Student: The target is the ferrous iron transporter FeoA-like domain-containing protein from Moritella.

Its sequence is: MNSLIFNNSLALSSEDLLTTQAAAHNLSQAQVNQDYVIKGVDAGEPEIANFLFTLGCFKGETITLISILSESYVISIKDARYSIDCDLAQAVLI

The starting minibinder is: SISEKEFLESLSEMRKILRKYLGGKPPFSLGLAVYDDEEESKKGLFKMIESFKKYAGVDEIDEKDIEELLDYYLKIREFVLSLPQ

Folding the sequences together gives this model.
């Protein structure tokens, strides 16, 4: 019985956060002009994951959401900019 | 200078062109790399086109379609590079 149940509320008590607003889970929920460290890629299709890896979307890389224009996301990784569809942005975990 | 509307229209037109070749394959998500160097940007576009041909199962994309894809891409590139950092 001991600590078999992990309470995710412990993950919400971030050491750098003073607000109680919900954090973004994937890039489509990110704030414009903020840097995020990629936690991983969770794509439903192999083609999406493969493309994101070619952009450098690896765990630990920094990604910035520059702009959201309709369903297009303009991002920056390692001094390169990309225009990606919403499905691609949803696959990038931050 | 390229407007937000022209950017969105260029994306829409590129998707329309590529959809002509899908032949019943599932929809695709579009991602475009933009670099400061124009020639590197063009290389990225042609690399995406080759990947699309493999996905769609086609040997050739019509030359006029490739020319239109490039023209729309260059408008998209100009807009993306104009965004503040």
């Amino acid at each position: 019985m001991n600590s078999l149940i992990f309470n995710n509320s412990l993950a919400l008590s971030s050491e750098d956060l003073l607000t109680t607003q919900a954090a973004a889970h994937n890039l489509s929920q990110a704030q414009v002009n903020q840097d995020y460290v990629i936690k991983g890629v969770d794509a439903g299709e192999p083609e999406i994951a493969n493309f994101l890896f070619t952009l450098g979307c690896f765990k630990g890389e920094t990604i910035t959401l520059i702009s959201i224009l309709s369903e297009s996301y303009v991002i920056s990784i390692k001094d390169a900019r990309y225009s990606i569809d919403c499905d691609l942005a949803q696959a990038v975990l931050i | 200078s390229i407007s937000e509307k022209e950017f969105l229209e260029s994306l829409s037109e590129m998707r329309k062109i590529l959809r002509k070749y899908l032949g019943g394959k599932p929809p695709f998500s579009l991602g475009l790399a933009v670099y400061d160097d124009e020639e590197e940007s063009k290389k990225g576009l042609f690399k995406m086109i080759e990947s699309f041909k493999k996905y769609a199962g086609v040997d050739e994309i019509d030359e006029k379609d490739i020319e239109e894809l490039l023209d729309y891409y260059l408008k998209i590139r100009e807009f993306v590079l104009s965004l503040p950092q």

Tutor: However plausible they seem, all the structures and outcomes here are computed, not measured.

Student: The first step is S29A+L32E. Binder Ser29, in a loop, hydrogen-bonds to target Asp87 and touches Leu88, while binder Leu32, in a strand, pairs backbones with target Ser83. Any predicted binding penalty?

Tutor: Yes, a penalty, so the starting design remains the incumbent, the best so far. The variant has no reliable bound position. Losing the serine hydroxyl or charging the pairing strand could be responsible, but the effects can't be separated.

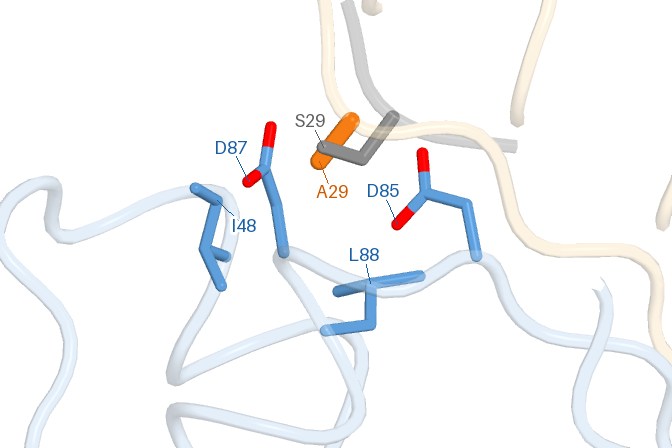
S29A near target Ile48, Asp85, Asp87 and Leu88, with the old side chain gray, the new one orange and target residues blue. Here and below, any dashes link polar atoms that lie close in one sampled model; the text follows the consensus of the predictions, so the two can differ.

Student: Binder Tyr35, in the loop after that strand, rests against target Ala80. Is Y35F predicted to improve on the incumbent?

Tutor: No, it is roughly equal, and isn't kept. Phe35 lacks the hydroxyl and makes no lasting target contact, which suggests that touching Ala80 is worth little.

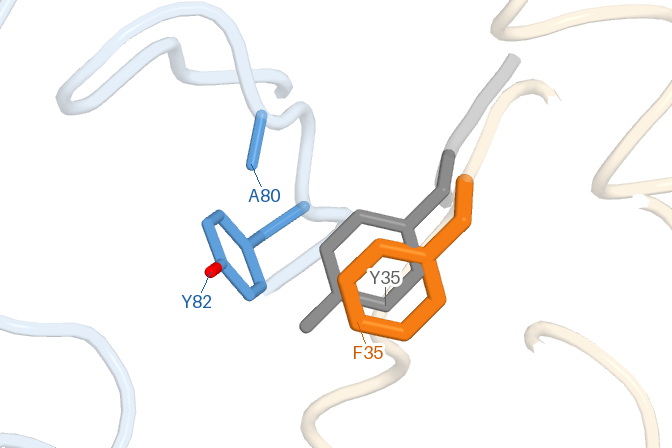
Y35F beside target Ala80 and Tyr82.

Student: Ile49, in the binder's second helix, has no regular contact with the target. Does I49L reduce predicted affinity?

Tutor: No, it leaves it about as is, and Ile49 stays. Leu49 doesn't engage the target either, so the interface probably feels little of this hydrophobic exchange.

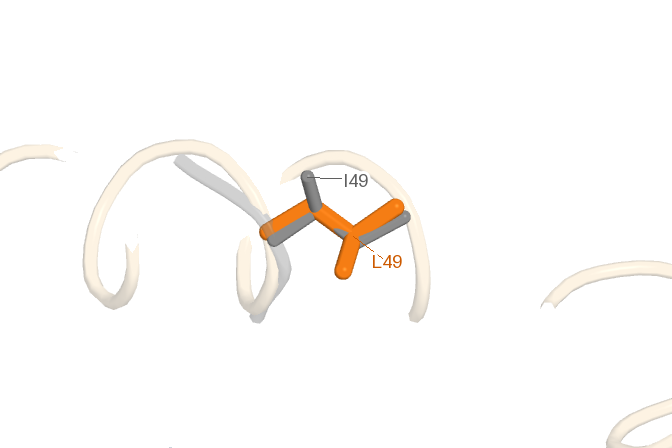
I49L, with the old binder laid onto the new pose and no target residue close enough to draw.

Student: Val80, in the binder's third helix, meets target Val74 and Arg81, and its backbone hydrogen-bonds to that arginine. Any computed penalty from V80M?

Tutor: None, and no bonus either, so Val80 stays. The longer methionine keeps those contacts and also reaches target Tyr82 and Ser83. Touching more residues does not necessarily make a better design.

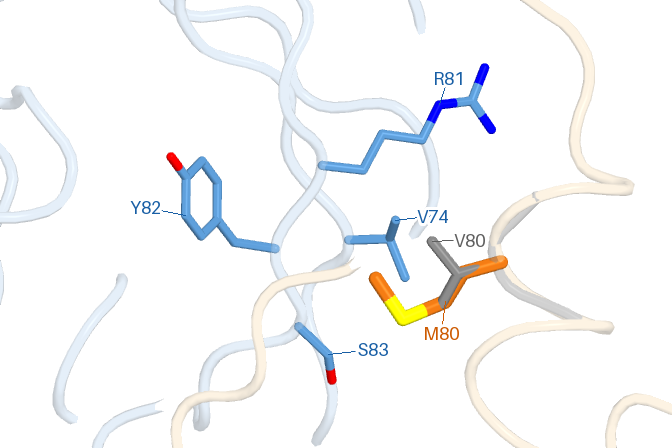
V80M among target Val74, Arg81, Tyr82 and Ser83, with the old binder laid onto the new pose.

Student: In the binder's first helix, Glu4 lies against target Leu69 and Arg15 forms a salt bridge with target Asp85. Is E4F+R15H expected to be an improvement?

Tutor: No, it is a large setback, and is dropped. No convincing bound arrangement emerges. Histidine, shorter and mostly uncharged, probably can't replace the salt bridge, and phenylalanine may fit poorly beside Leu69. Either or both could do the damage.

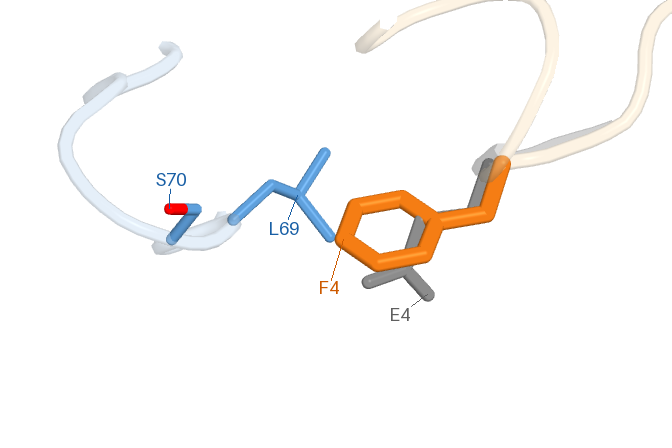
E4F near target Leu69 and Ser70, with the variant laid onto the earlier design's pose.

Student: R15Y+L83Q replaces that same bridging arginine along with binder Leu83, a loop residue that touches target Ile66 and Val74 and hydrogen-bonds through its backbone to Arg81. Does the pair reduce predicted affinity?

Tutor: Yes, it reduces it, so the incumbent stands. Placement on the target is again uncertain. Tyrosine removes the positive charge, and glutamine brings a polar amide to a hydrophobic patch. Both variants lacking Arg15 fare badly, but neither isolates its role.

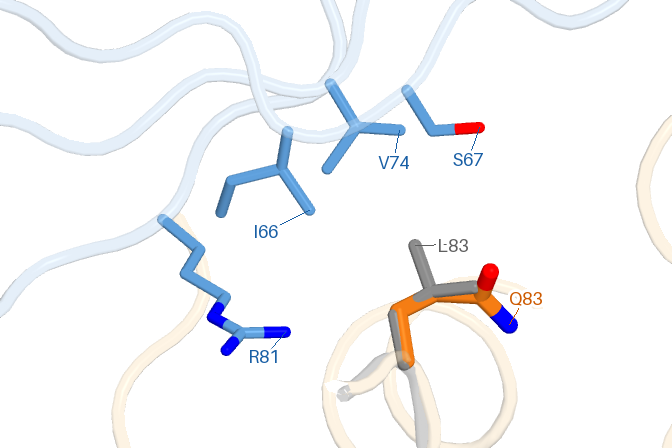
L83Q near target Ile66, Ser67, Val74 and Arg81, with the variant laid onto the earlier design's pose.

Student: Ala33, on the binder's strand, sits against target Tyr82. Any modelled binding penalty from A33W?

Tutor: Yes, a penalty, and Ala33 stays. There is no dependable complex to inspect, but both neighbouring binder residues pair backbones with the target, and a bulky indole between them may keep the strands from closing up.

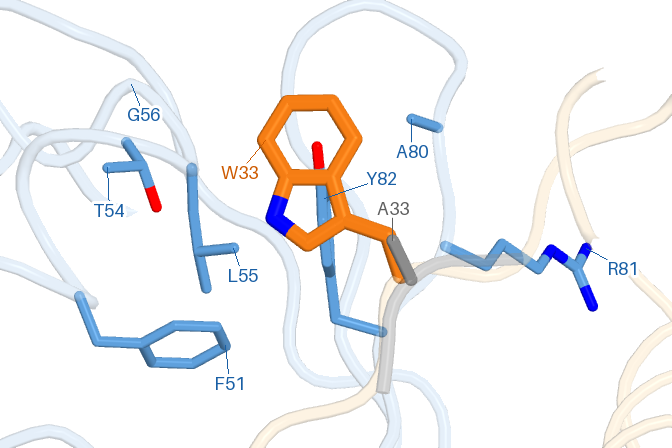
A33W near target Phe51, Leu55, Ala80 and Tyr82, with the variant laid onto the earlier design's pose.

Student: Back to binder Glu4, against target Leu69. Is E4W alone predicted to beat the incumbent?

Tutor: No, it falls behind and is set aside. Its bound position is unresolved. Together with the earlier phenylalanine variant, this hints that aromatic bulk is unwelcome here, even beside a hydrophobic target residue.

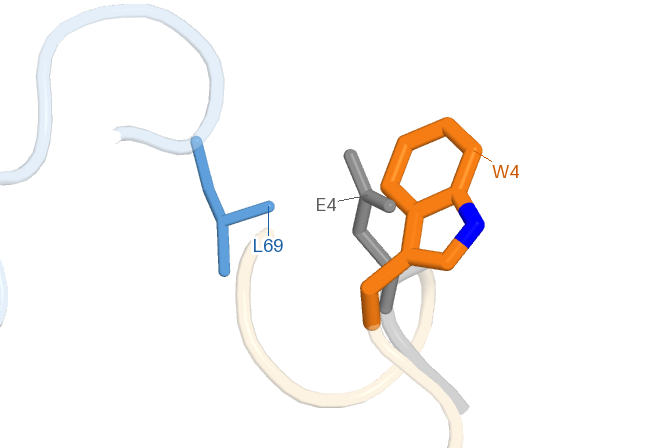
E4W beside target Leu69.

Student: Ser51, in the binder's second helix, makes no consistent target contact. Does S51F reduce the expected affinity?

Tutor: No, it raises it greatly, and this variant becomes the incumbent. Binder Phe51 settles against the target's own Phe51, and the binder shifts its position. Burying two aromatic rings together is a plausible reason, although the shift itself may contribute.

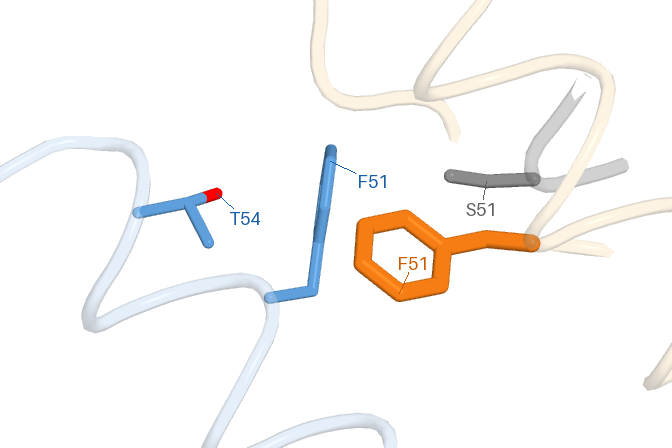
S51F near target Phe51 and Thr54.

Student: Binder Ser29 still hydrogen-bonds to target Asp87 and touches Leu88. Any predicted penalty from S29P?

Tutor: None; it's a large bonus, and is carried forward. Pro29 gives up the hydrogen bond but nestles against target Ile48, Asp87 and Leu88. Binder Phe28 now reaches target Phe51, binder Leu30 leans on target Asp85, and binder Phe51 meets target Asn50, while binder Leu83 leaves target Ile66. Proline probably stiffens the loop while covering hydrophobic surface. The earlier alanine offers less of both, though L32E clouds that comparison.

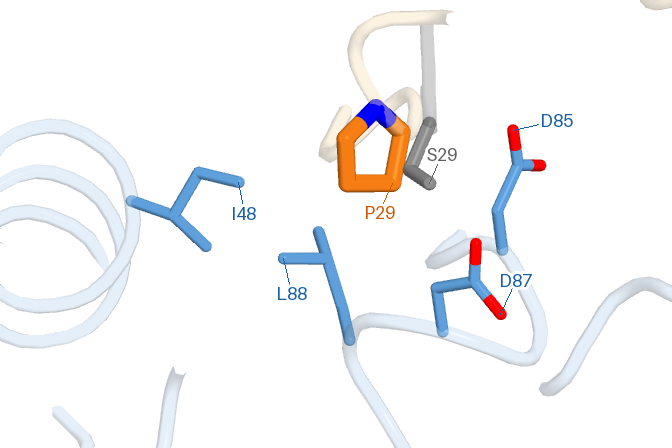
S29P among target Ile48, Asp85, Asp87 and Leu88.

Student: Binder Leu83 now touches target Val74 and keeps its backbone bond to Arg81. Is L83I a predicted improvement?

Tutor: No, it is about level, and isn't adopted. Ile83 makes the same contacts, although neighbouring binder Pro84 loses a backbone hydrogen bond to target Arg81. Either branched hydrophobic side chain seems to serve.

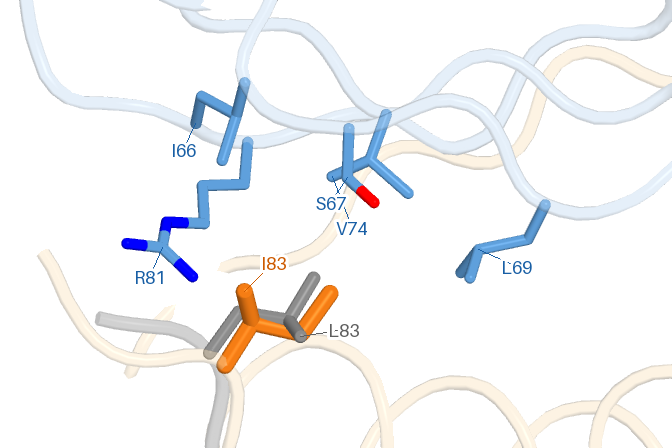
L83I near target Ile66, Leu69, Val74 and Arg81.

Student: Phe28, in the binder loop beside Pro29, lies against target Phe51. Does F28N reduce computed affinity?

Tutor: Yes, sharply, so Phe28 stays. Asn28 finds no stable partner on the target. Binder Leu30 stops leaning on target Asp85, binder Phe51 leaves target Asn50, and binder Pro84 loses its bond to target Arg81, though binder Leu83 regains target Ile66. A small polar amide presumably can't cover the target's aromatic ring as phenylalanine does.

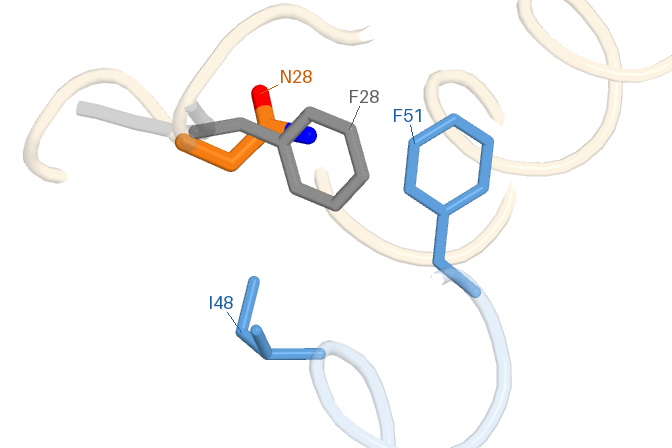
F28N near target Ile48 and Phe51.

Student: In the same loop, binder Leu30 rests on target Asp85 and holds it through backbone hydrogen bonds. Any predicted penalty from L30F?

Tutor: Yes, a heavy one, and the incumbent holds. Phe30 keeps all those interactions, and only binder Pro29's contact with target Asp87 disappears. The contacts don't explain so large a drop; perhaps the ring strains the loop.

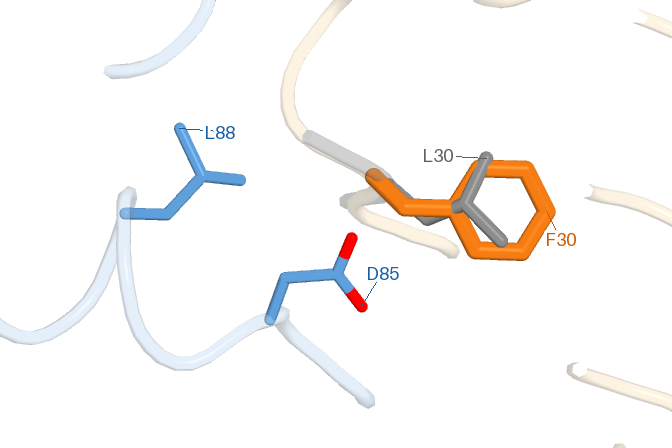
L30F beside target Asp85 and Leu88.

Student: Binder Phe51 touches target Asn50, Phe51 and Thr54, while binder Ile66, in the third helix, has no lasting target contact. Is F51S+I66V expected to improve on the incumbent?

Tutor: No, it is roughly equal, so neither change is kept. Ser51 touches only target Phe51, Val66 stays out of contact, and binder Tyr55 gains target Ile48. That is surprising after the large gain from S51F. The ring may matter less once Pro29 is present, or Tyr55 or Val66 may compensate.

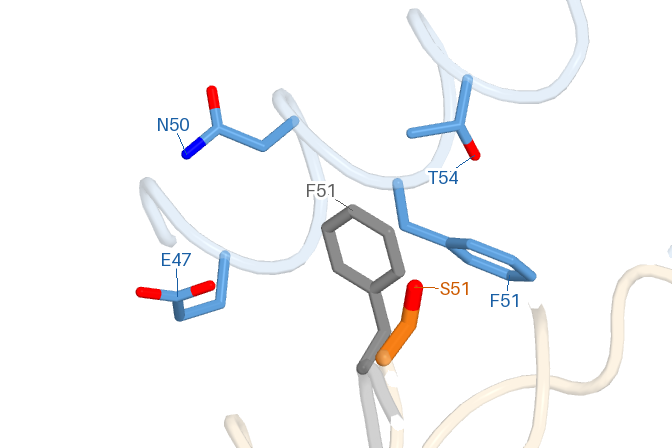
F51S near target Glu47, Asn50, Phe51 and Thr54.

Student: Binder Pro26, in a loop, has no steady partner on the target, and binder Leu83 still meets target Val74 and Arg81. Does P26K+L83I reduce predicted affinity?

Tutor: No, it raises it, and both changes enter the incumbent. Lys26 just grazes target Glu45, and Ile83 keeps the leucine's contacts. Binder Tyr55 gains target Ile48, while binder Pro84 loses its bond to target Arg81. Since L83I alone is neutral on the same design, P26K likely makes the difference, perhaps through attraction to the glutamate or a freer backbone.

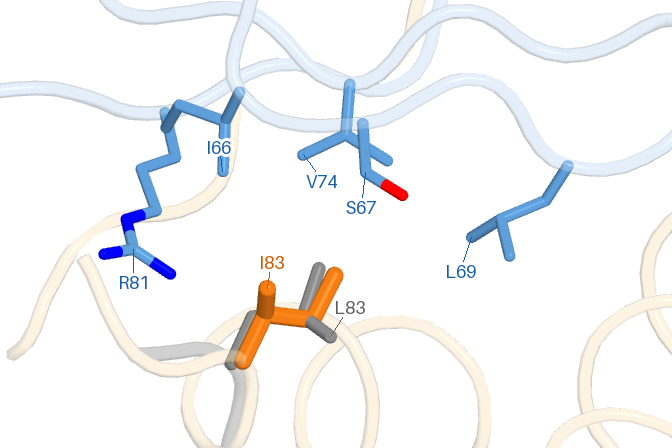
L83I, made alongside P26K, near target Ile66, Leu69, Val74 and Arg81.

Student: Phe7, in the binder's first helix, covers target Leu69, Ser72 and Ser83, and Met48, in its second, touches target Phe51. Any modelled penalty from F7T+M48T?

Tutor: None, and no bonus either, so the pair is left behind. Thr7 only brushes Leu69, while Thr48 still reaches target Phe51. Binder Arg15 gains a hydrogen bond to target Ser72 and binder Ile83 meets target Ile66, but binder Phe28 and Phe51 lose target Ile48 and Asn50, respectively. Gains and losses may simply cancel.

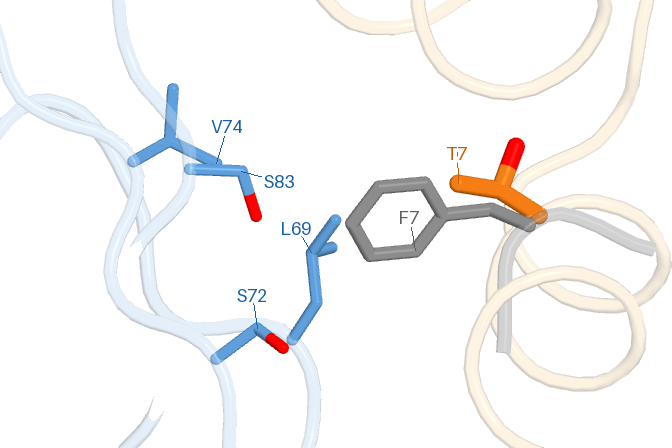
F7T near target Leu69, Ser72, Val74 and Ser83.

Student: Neither Gly44, in the binder's second helix, nor Ile76, in its third, consistently touches the target. Is G44A+I76V predicted to be an improvement?

Tutor: Yes, an improvement, and it becomes the incumbent. Ala44 remains out of contact, and Val76 only skims target Ser83. Binder Tyr55 gains target Glu47 and binder Ile83 gains target Ile66, while binder Phe28 loses target Ile48. Alanine favors a helix more than glycine does, and the smaller valine may let the binder settle differently, but neither can take the credit alone.

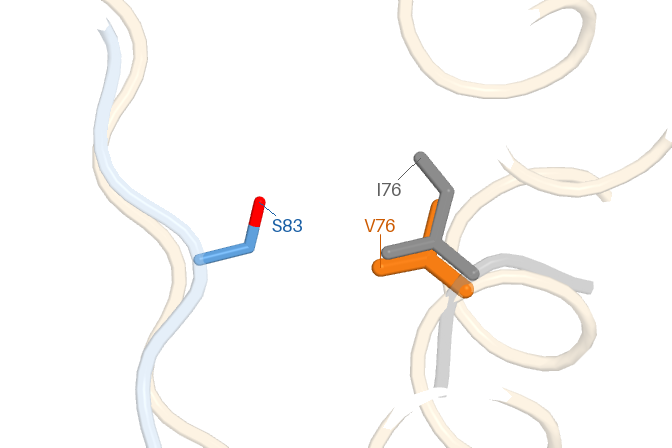
I76V beside target Ser83.

Student: Binder Glu4 still lies against target Leu69. Does E4L reduce the expected affinity?

Tutor: No, it leaves it much the same, and Glu4 stays. Leu4 keeps the Leu69 contact, while binder Leu8 loses its own. The charge therefore seems dispensable, and the trouble with tryptophan more likely reflects size or shape.

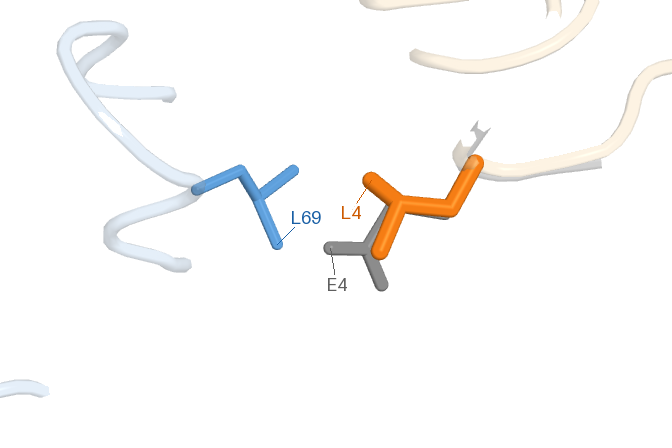
E4L beside target Leu69.

Student: Binder Leu32 pairs backbones with target Ser83, and binder Phe51 touches target Asn50 and Phe51. Any predicted penalty from L32V+F51W?

Tutor: Yes, a penalty, so both are discarded. Val32 preserves the pairing, and Trp51 lies against target Glu47 and Phe51 and hydrogen-bonds to Asn50. Those contacts don't account for the loss. Valine might fill the leucine's space poorly, or tryptophan might be too large.

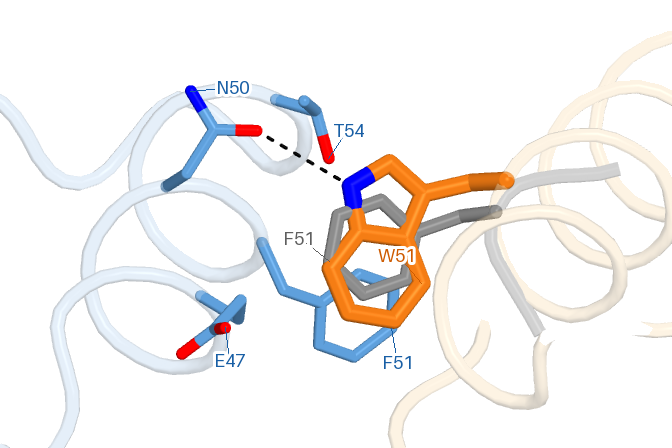
F51W near target Glu47, Asn50, Phe51 and Thr54.

Student: Which design comes out best overall?

Tutor: The incumbent carrying P26K+S29P+G44A+S51F+I76V+L83I. It is predicted to be far better than the start, with a confidently modelled interface.

Its sequence is: SISEKEFLESLSEMRKILRKYLGGKKPFPLGLAVYDDEEESKKALFKMIEFFKKYAGVDEIDEKDIEELLDYYLKVREFVLSIPQ

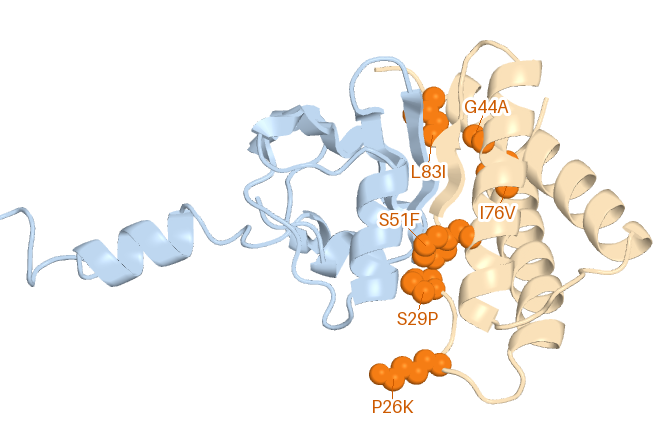
The whole final complex, with the target pale blue, the binder pale orange and side chains that differ from the start as orange spheres.

Student: What does this target want from a binder?

Tutor: The predictions favor backbone pairing of binder Leu30, Leu32 and Val34 with target Asp85, Ser83 and Arg81, with a small residue at binder position 33 facing target Tyr82. Binder Arg15 seems worth keeping opposite target Asp85, though it is never changed alone.

Beside the pairing, they strongly favor binder Pro29 against target Ile48, Asp87 and Leu88, and aromatic binder Phe28 against target Phe51. Phenylalanine at binder position 51 helps greatly at first but looks less essential later. Across the interface, binder Val80 and a leucine or isoleucine at 83 cover target Val74, while binder Phe7, Leu8 and Phe79 gather around target Leu69. Binder Lys26 near target Glu45 also appears helpful, as does G44A+I76V as a pair.

On the binder, the predictions argue against a small polar residue at 28 and aromatic bulk at 4, 30 or 33. Less certainly, since these come only in paired changes, they discourage glutamate or valine at 32, tryptophan at 51 and glutamine at 83.